# Side-chain substitutions in a minibinder against PhnH

PhnH is a component of the carbon-phosphorus lyase system, with which Gammaproteobacteria break down phosphonates. The site considered here combines helices bearing nonpolar side chains with adjoining strands and loops that present acidic residues, prolines and exposed backbone.

Target sequence: MTTTAQTVTAVALDGLCDGFADSTHQAQQVFRRVLAAMAEPGTVHSLEPGNAPAPLSSAAYQICLALLDQETPLWLQPELASAAVVNSLRFHCGCGIAHRSDKAAFALITANGDCSLAAFNQGTFEYPDRSATVIVEVRGLDAERGENCGEERSELVLEGPGIRQQRRVRIDGFDAGWMQRLADNHASFPCGVDLILTCGNQLMALPRTTRATLIGQEH

The starting design, a helical minibinder of 86 residues: MSREEKKEEVKEELREEFENFVEILVRASDADREELEELVEKVVESGFGEEPAAEFFAKAGIYAFEPGINISKFERFFRKIRRKLA

A model of the two together, with the target as the first chain:
Amino acid sequence: MTTTAQTVTAVALDGLCDGFADSTHQAQQVFRRVLAAMAEPGTVHSLEPGNAPAPLSSAAYQICLALLDQETPLWLQPELASAAVVNSLRFHCGCGIAHRSDKAAFALITANGDCSLAAFNQGTFEYPDRSATVIVEVRGLDAERGENCGEERSELVLEGPGIRQQRRVRIDGFDAGWMQRLADNHASFPCGVDLILTCGNQLMALPRTTRATLIGQEH
Amino acid sequence: MSREEKKEEVKEELREEFENFVEILVRASDADREELEELVEKVVESGFGEEPAAEFFAKAGIYAFEPGINISKFERFFRKIRRKLA
């Protein structure tokens, strides 16, 4: 490390993860997957593999690259707010970092954190679409009912728009506390937040209009 | 690929995104497909102009309300991609 110019280059090298190589095409592919996930809650969608700044999953990073800009403040749970994450998202997306969760357009959290969904921007009756979109890192996603339901997995039944009758999904890292958060969020309609769950290259959406009921772990 | 060919590719991709969004709204709500498709045609005919797009998003927002589809996040995406046409 030698000069101020090299210090700027070193920040770009030391903690800066690349963005999209073909930003138009890659952003559209990611946007299409997010939209499809929102339209059919509980379906799992895979994104192209890619690097992400630790500790973000590739899916979470790509969603941010596609959707964030200078008009979308981002709130980060402290465990996710590494220098690499903050620098990469600010550089590629131009987004501001929200110091208050209720002022964020997007949030990045983990499922094992203590973040209340009610702490984020809930929108209003007049402008419910101004609510936060909350990206939640989970330990695993399994959209189909597995023949082996692992003891640490939450199996949920989903109902609501975009679901014919019911959809069973498995989410590693959701517990009974999360079920209360989801229930409270659903009950706040038209206000509330929309969730995008991420793990590795995979994503699944749980909009505020989706009702989720825990099975297999409420003994 | 020439600049004009790249712009046409972006326009074709944007058209597909609007058509996909119409399909989603019709499936998730009581949206009138013909009405929304007419608005999409206005957007396409204008070369994805701001005013026809705003008209589409205003109407789509009415239908997106009950299913909880967040129209403003998708509108921001449109603006981001549209800048590639300049």

Every structure and every effect on binding described here is predicted by computation, not measured. Each mutant is made from, and compared with, the best design so far, called the reference.

## 1. I81Q

Ile81, in binder helix 4, rests against target Thr24 and Gln28. Its replacement by glutamine is computed to be favorable, and the mutant becomes the reference. Gln81 only grazes target Thr24 and Ala27, while binder Glu17 gains a hydrogen bond to target Gln28. An amide may suit these partly polar surroundings better than a branched hydrocarbon.

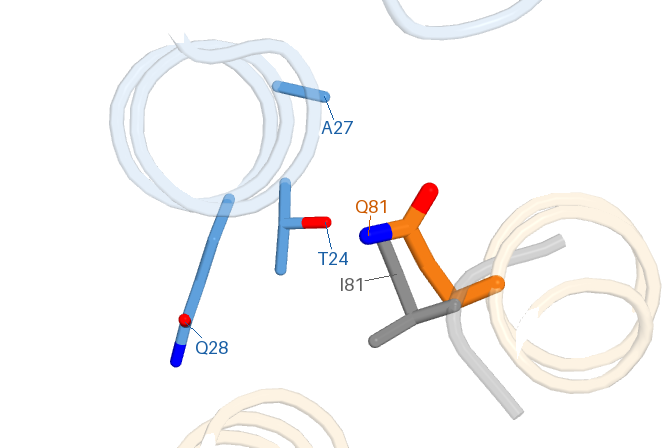
I81Q beside target Thr24, Ala27 and Gln28, with the old side chain gray, the new one orange and target residues blue. Throughout, dashed lines are the polar contacts of just the one model drawn; the text goes by what most predictions agree on, which may be fewer bonds.

## 2. R79L+K80L

In helix 4, Arg79 forms a salt bridge with target Glu71, and Lys80 donates hydrogen bonds to the backbone of target Leu65 and Leu68. With leucine at both positions, predicted affinity decreases and the reference stands. Leu79 has no lasting contact, and Leu80 lies against target Leu67 and Asp69. Nonpolar contact probably cannot replace the lost polar interactions, although the cost of each substitution is unresolved.

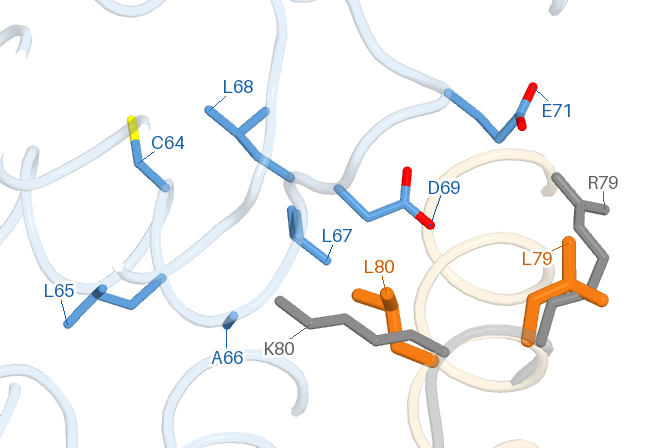
R79L+K80L with target Cys64 through Asp69 and Glu71.

## 3. A64G+Q81I

Ala64 in helix 3 has no stable target contact, and Gln81 lightly meets target Thr24 and Ala27. The pair is computed to be unfavorable and is not kept. No reliable binding arrangement emerges. Restoring Ile81 undoes the earlier gain, and glycine may also loosen helix 3.

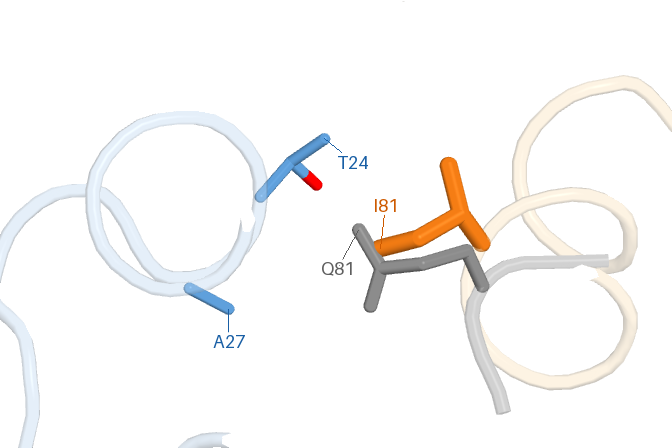
Q81I with target Thr24 and Ala27.

## 4. G68D

Gly68, in the binder loop before helix 4, skims target Pro207 and Thr209. Predicted affinity decreases sharply with aspartate, leaving the reference unchanged. The binder can no longer be placed with confidence, so contacts offer no explanation. The loop may need the small size or backbone freedom of glycine.

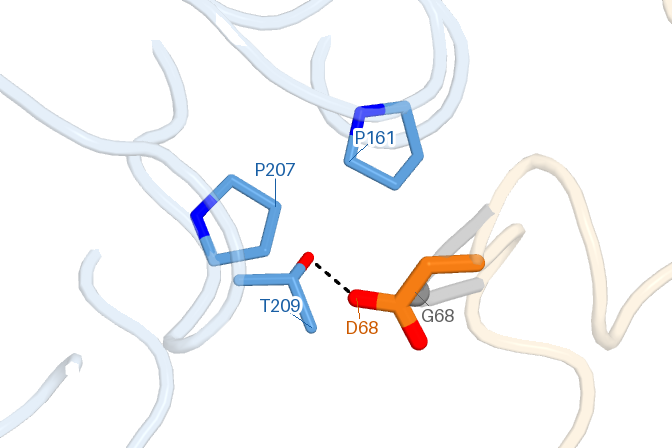
G68D with target Pro161, Pro207 and Thr209.

## 5. E13V+A28E

In helix 1, Glu13 contacts target His25 and Gln28, hydrogen bonding with both, whereas Ala28 has no regular partner. Predicted affinity increases greatly, and both substitutions enter the reference. Val13 sits against target Thr24 and Gln28, binder Glu9 takes over the bond to His25, and binder Lys80 adds contact with target Leu67. Glu28 approaches the like charge of target Glu40, so valine packing seems the likelier source of the gain, but neither substitution is tested alone.

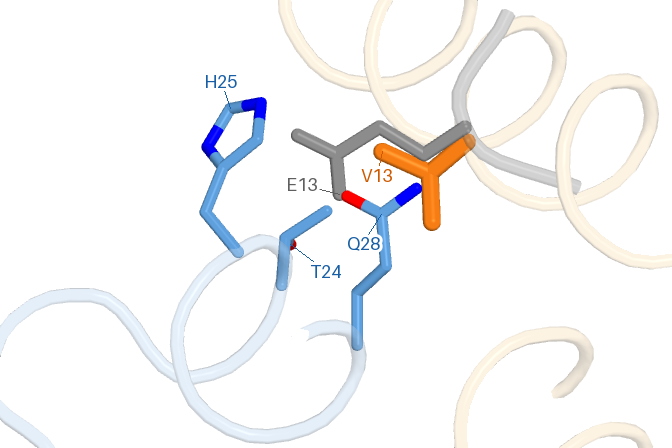
E13V with target Thr24, His25 and Gln28.

## 6. G68I

Binder Gly68 now lies just within reach of target Met38, Pro207 and Thr209. Isoleucine is computed to be strongly unfavorable, so glycine stays. Ile68 finds no steady partner. Nearby, binder Phe65 loses target Pro190, binder Ile69 loses target Ala39, and binder Asn70 loses its hydrogen bond to the backbone of target Asp129. The added bulk appears to displace the whole loop.

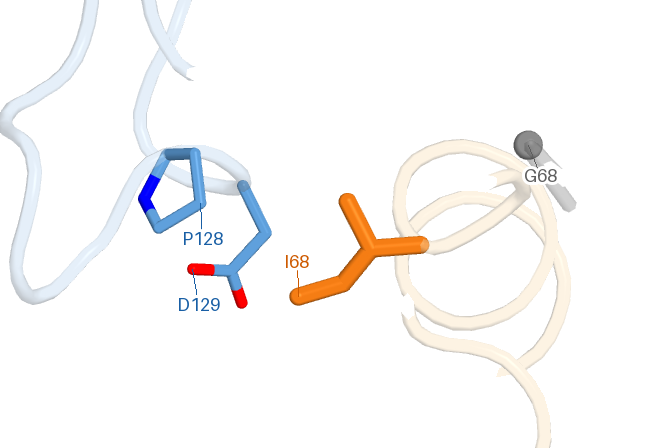
G68I with target Pro128 and Asp129, the old binder superimposed on the new pose.

## 7. E9R+G68A

Glu9 in helix 1 bonds to target His25 but lies near acidic Asp22; binder Gly68 brushes target Met38, Pro207 and Thr209. Predicted affinity decreases, and the mutant is set aside. Arg9 forms a salt bridge with Asp22 and Ala68 contacts Thr209, yet binder Asn70 again loses its bond to target Asp129. A disturbed loop would fit the other substitutions at position 68, although arginine may contribute.

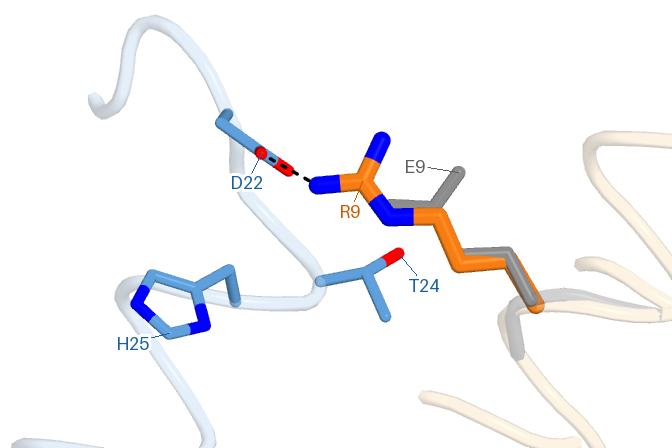
E9R with target Asp22, Thr24 and His25.

## 8. K80R+R83P

Binder Lys80 lies along target Ala66 through Asp69 and bonds to the backbone of Leu65 and Leu68, while binder Arg83 forms a salt bridge with Asp69. A large decrease in predicted affinity follows, and the reference is retained. Arg80 keeps the backbone bonds and adds one to target His92, but loses the lysine's packing. Pro83 gives up the salt bridge and, lacking a backbone amide hydrogen, may distort helix 4. Either change could be responsible.

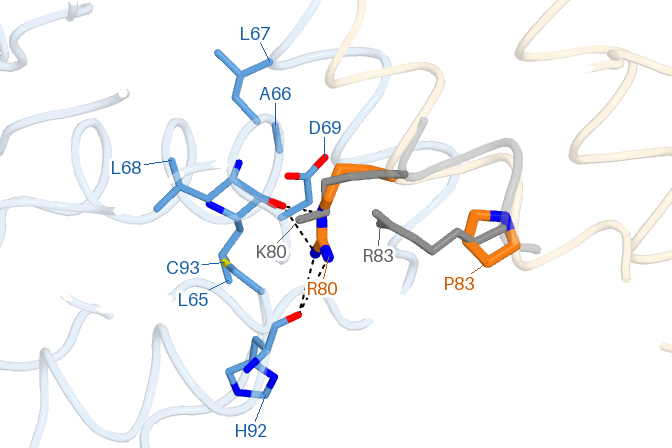
K80R+R83P with target Leu65 through Asp69, His92 and Cys93.

## 9. F21W+F74W

Phe21 in helix 1 contacts target Leu35, and Phe74 in helix 4 contacts target Phe31. Enlarging both rings is computed to be highly unfavorable, and neither substitution is kept. Each tryptophan reaches both Phe31 and Leu35, but binder Lys80 loses contact with target Leu67. The larger rings may overfill this hydrophobic patch and shift helix 4.

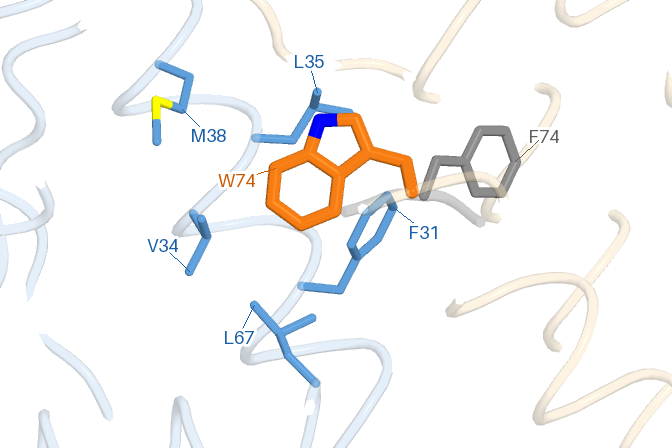
F74W with target Phe31, Val34, Leu35, Met38 and Leu67.

## 10. I71V

Ile71, at the start of helix 4, makes marginal contact with target Asp129. Shortening it decreases predicted affinity, so isoleucine remains. Val71 has no persistent target contact, although binder Arg76 gains a salt bridge to target Glu71. These small changes do not clearly explain the result.

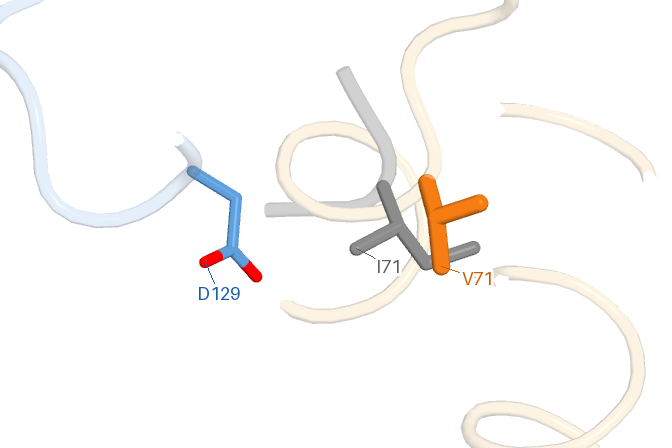
I71V with target Asp129.

## 11. V10L+E66I

Val10 in helix 1 grazes target Thr24, and Glu66 in the binder loop grazes target Pro161 and Thr209. This combination is computed to be unfavorable and is dropped. The new side chains make equally faint contacts. Elsewhere, binder Arg76 gains salt bridges to target Asp69 and Glu71, while binder Lys80 and Arg83 lose packing against target Leu67 and Asp69, respectively. The cost may therefore be indirect.

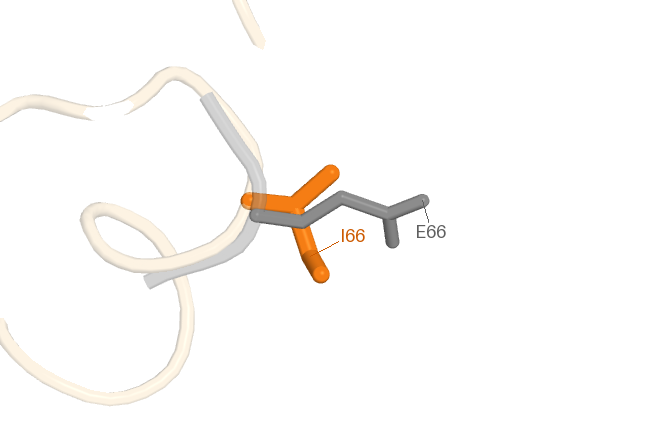
E66I, with no target residue close enough to be drawn.

## 12. F74L+K84D

Binder Phe74 leans on target Phe31, and Lys84, near the end of helix 4, hydrogen bonds to target Ser23 and Thr24. Predicted affinity decreases steeply, and the reference holds. Leu74 still meets Phe31, but Asp84 is disengaged and binder Asn70 loses its bond to target Asp129. The missing aromatic ring and the shorter reach of aspartate are both plausible causes.

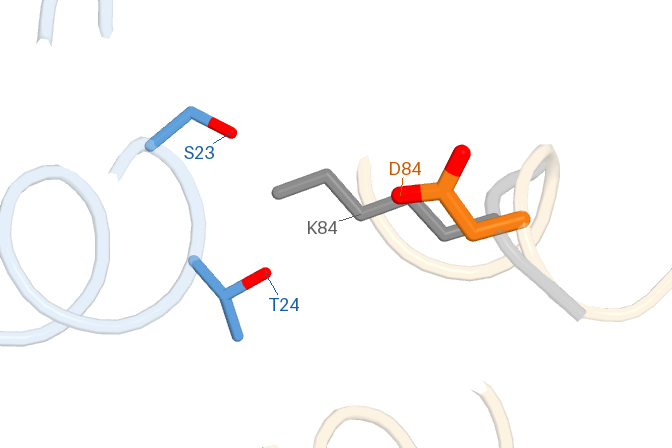
K84D with target Ser23 and Thr24.

## 13. K73L

Lys73 in helix 4 lies against target Met38, Leu67 and Thr133, with a hydrogen bond to the last. Leucine is computed to be favorable and is carried into the reference. Leu73 settles against target Met38 and Phe106. Removing a charge from these largely nonpolar surroundings probably outweighs the lost hydrogen bond.

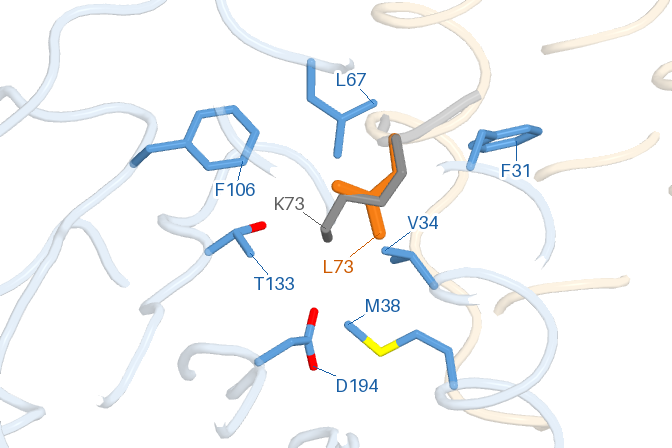
K73L among target residues including Met38, Leu67, Phe106 and Thr133.

## 14. R79H

Binder Arg79 now pairs with target Asp69 and rests against target Glu71. With histidine, predicted affinity is essentially unchanged, and the reference stays. His79 makes no sustained contact, but binder Arg76 forms a salt bridge with Asp69, which may compensate.

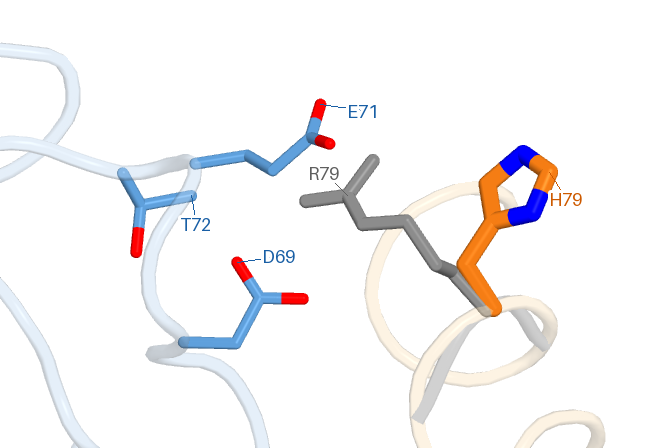
R79H with target Asp69, Glu71 and Thr72.

## 15. E16Q+F65V

Glu16 in helix 1 hydrogen bonds to target Gln28, and Phe65 in helix 3 covers target Pro128, Phe189 and Pro190. The mutant is computed to be about neutral and is not adopted. Gln16 preserves the hydrogen bond, and Val65 retains Pro128 and Phe189. Both replacements seem to do most of the original work, though opposing effects could cancel.

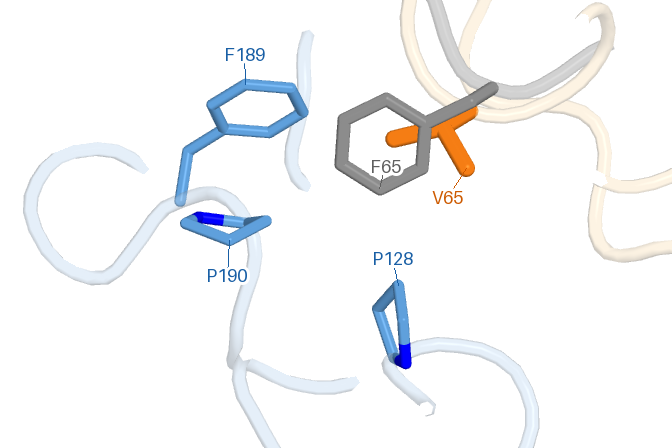
F65V with target Pro128, Phe189 and Pro190.

## 16. R79S

Serine replaces binder Arg79, the partner of target Asp69 and Glu71. Predicted affinity stays about level, and arginine is kept. Ser79 scarcely reaches Asp69, but binder Arg76 again takes up the salt bridge and also contacts target Leu67. Such tolerance suggests that losing Lys80 is the main cost in R79L+K80L.

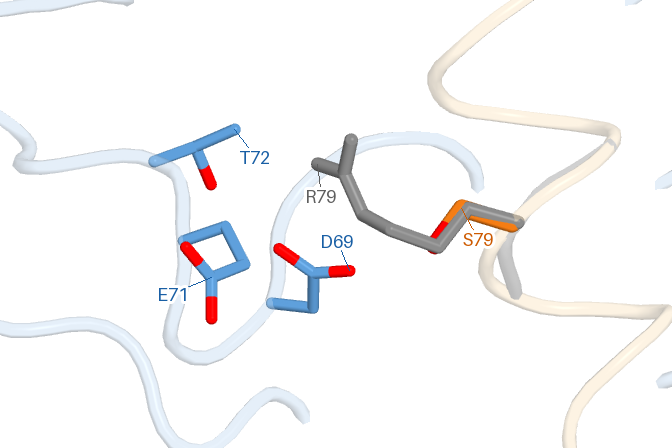
R79S with target Asp69, Glu71 and Thr72.

## The best design and what PhnH asks of a binder

Mutant 13, carrying E13V+A28E+K73L+I81Q relative to the start, ranks best. Its predicted affinity is far above that of the starting design, and its interface is modelled with confidence.

Final sequence: MSREEKKEEVKEVLREEFENFVEILVRESDADREELEELVEKVVESGFGEEPAAEFFAKAGIYAFEPGINISLFERFFRKQRRKLA

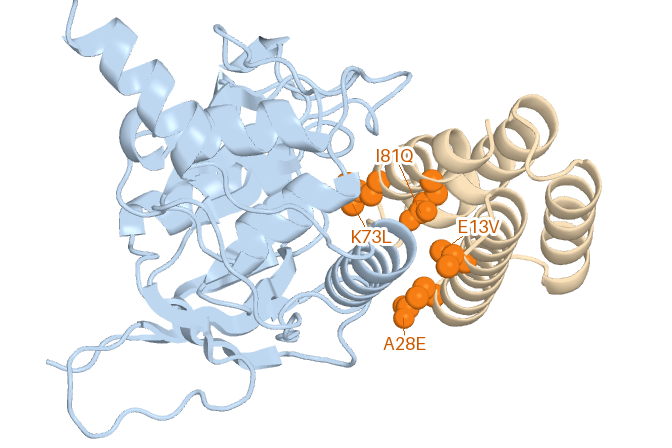
The final complex, with the target pale blue, the binder pale orange and side chains that differ from the start as orange spheres.

The predictions favor a nonpolar center, with binder Phe21, Ile24, Phe74 and Phe77 over target Phe31 and Leu35, and leucine at position 73 against target Met38 and Phe106. Around it they favor long polar side chains: Lys80 reaching the backbone of target Leu65 and Leu68, Gln81 and Lys84 bonding near target Thr24, and Arg83 paired with target Asp69. Support for Phe21, Phe74, Lys80, Arg83 and Lys84 comes from paired substitutions, as does that for Val13, which is favored together with Glu28.

In and beside the binder loop, the models prefer glycine at 68, isoleucine over valine at 71, and an intact bond from Asn70 to the backbone of target Asp129. Position 79 tolerates histidine or serine, and Gln16 with Val65 is also accepted. The changes to avoid, on these predictions, are adding a side chain at 68, placing tryptophan at both 21 and 74, and combinations that strip helix 4 of Lys80, Arg83 or Lys84.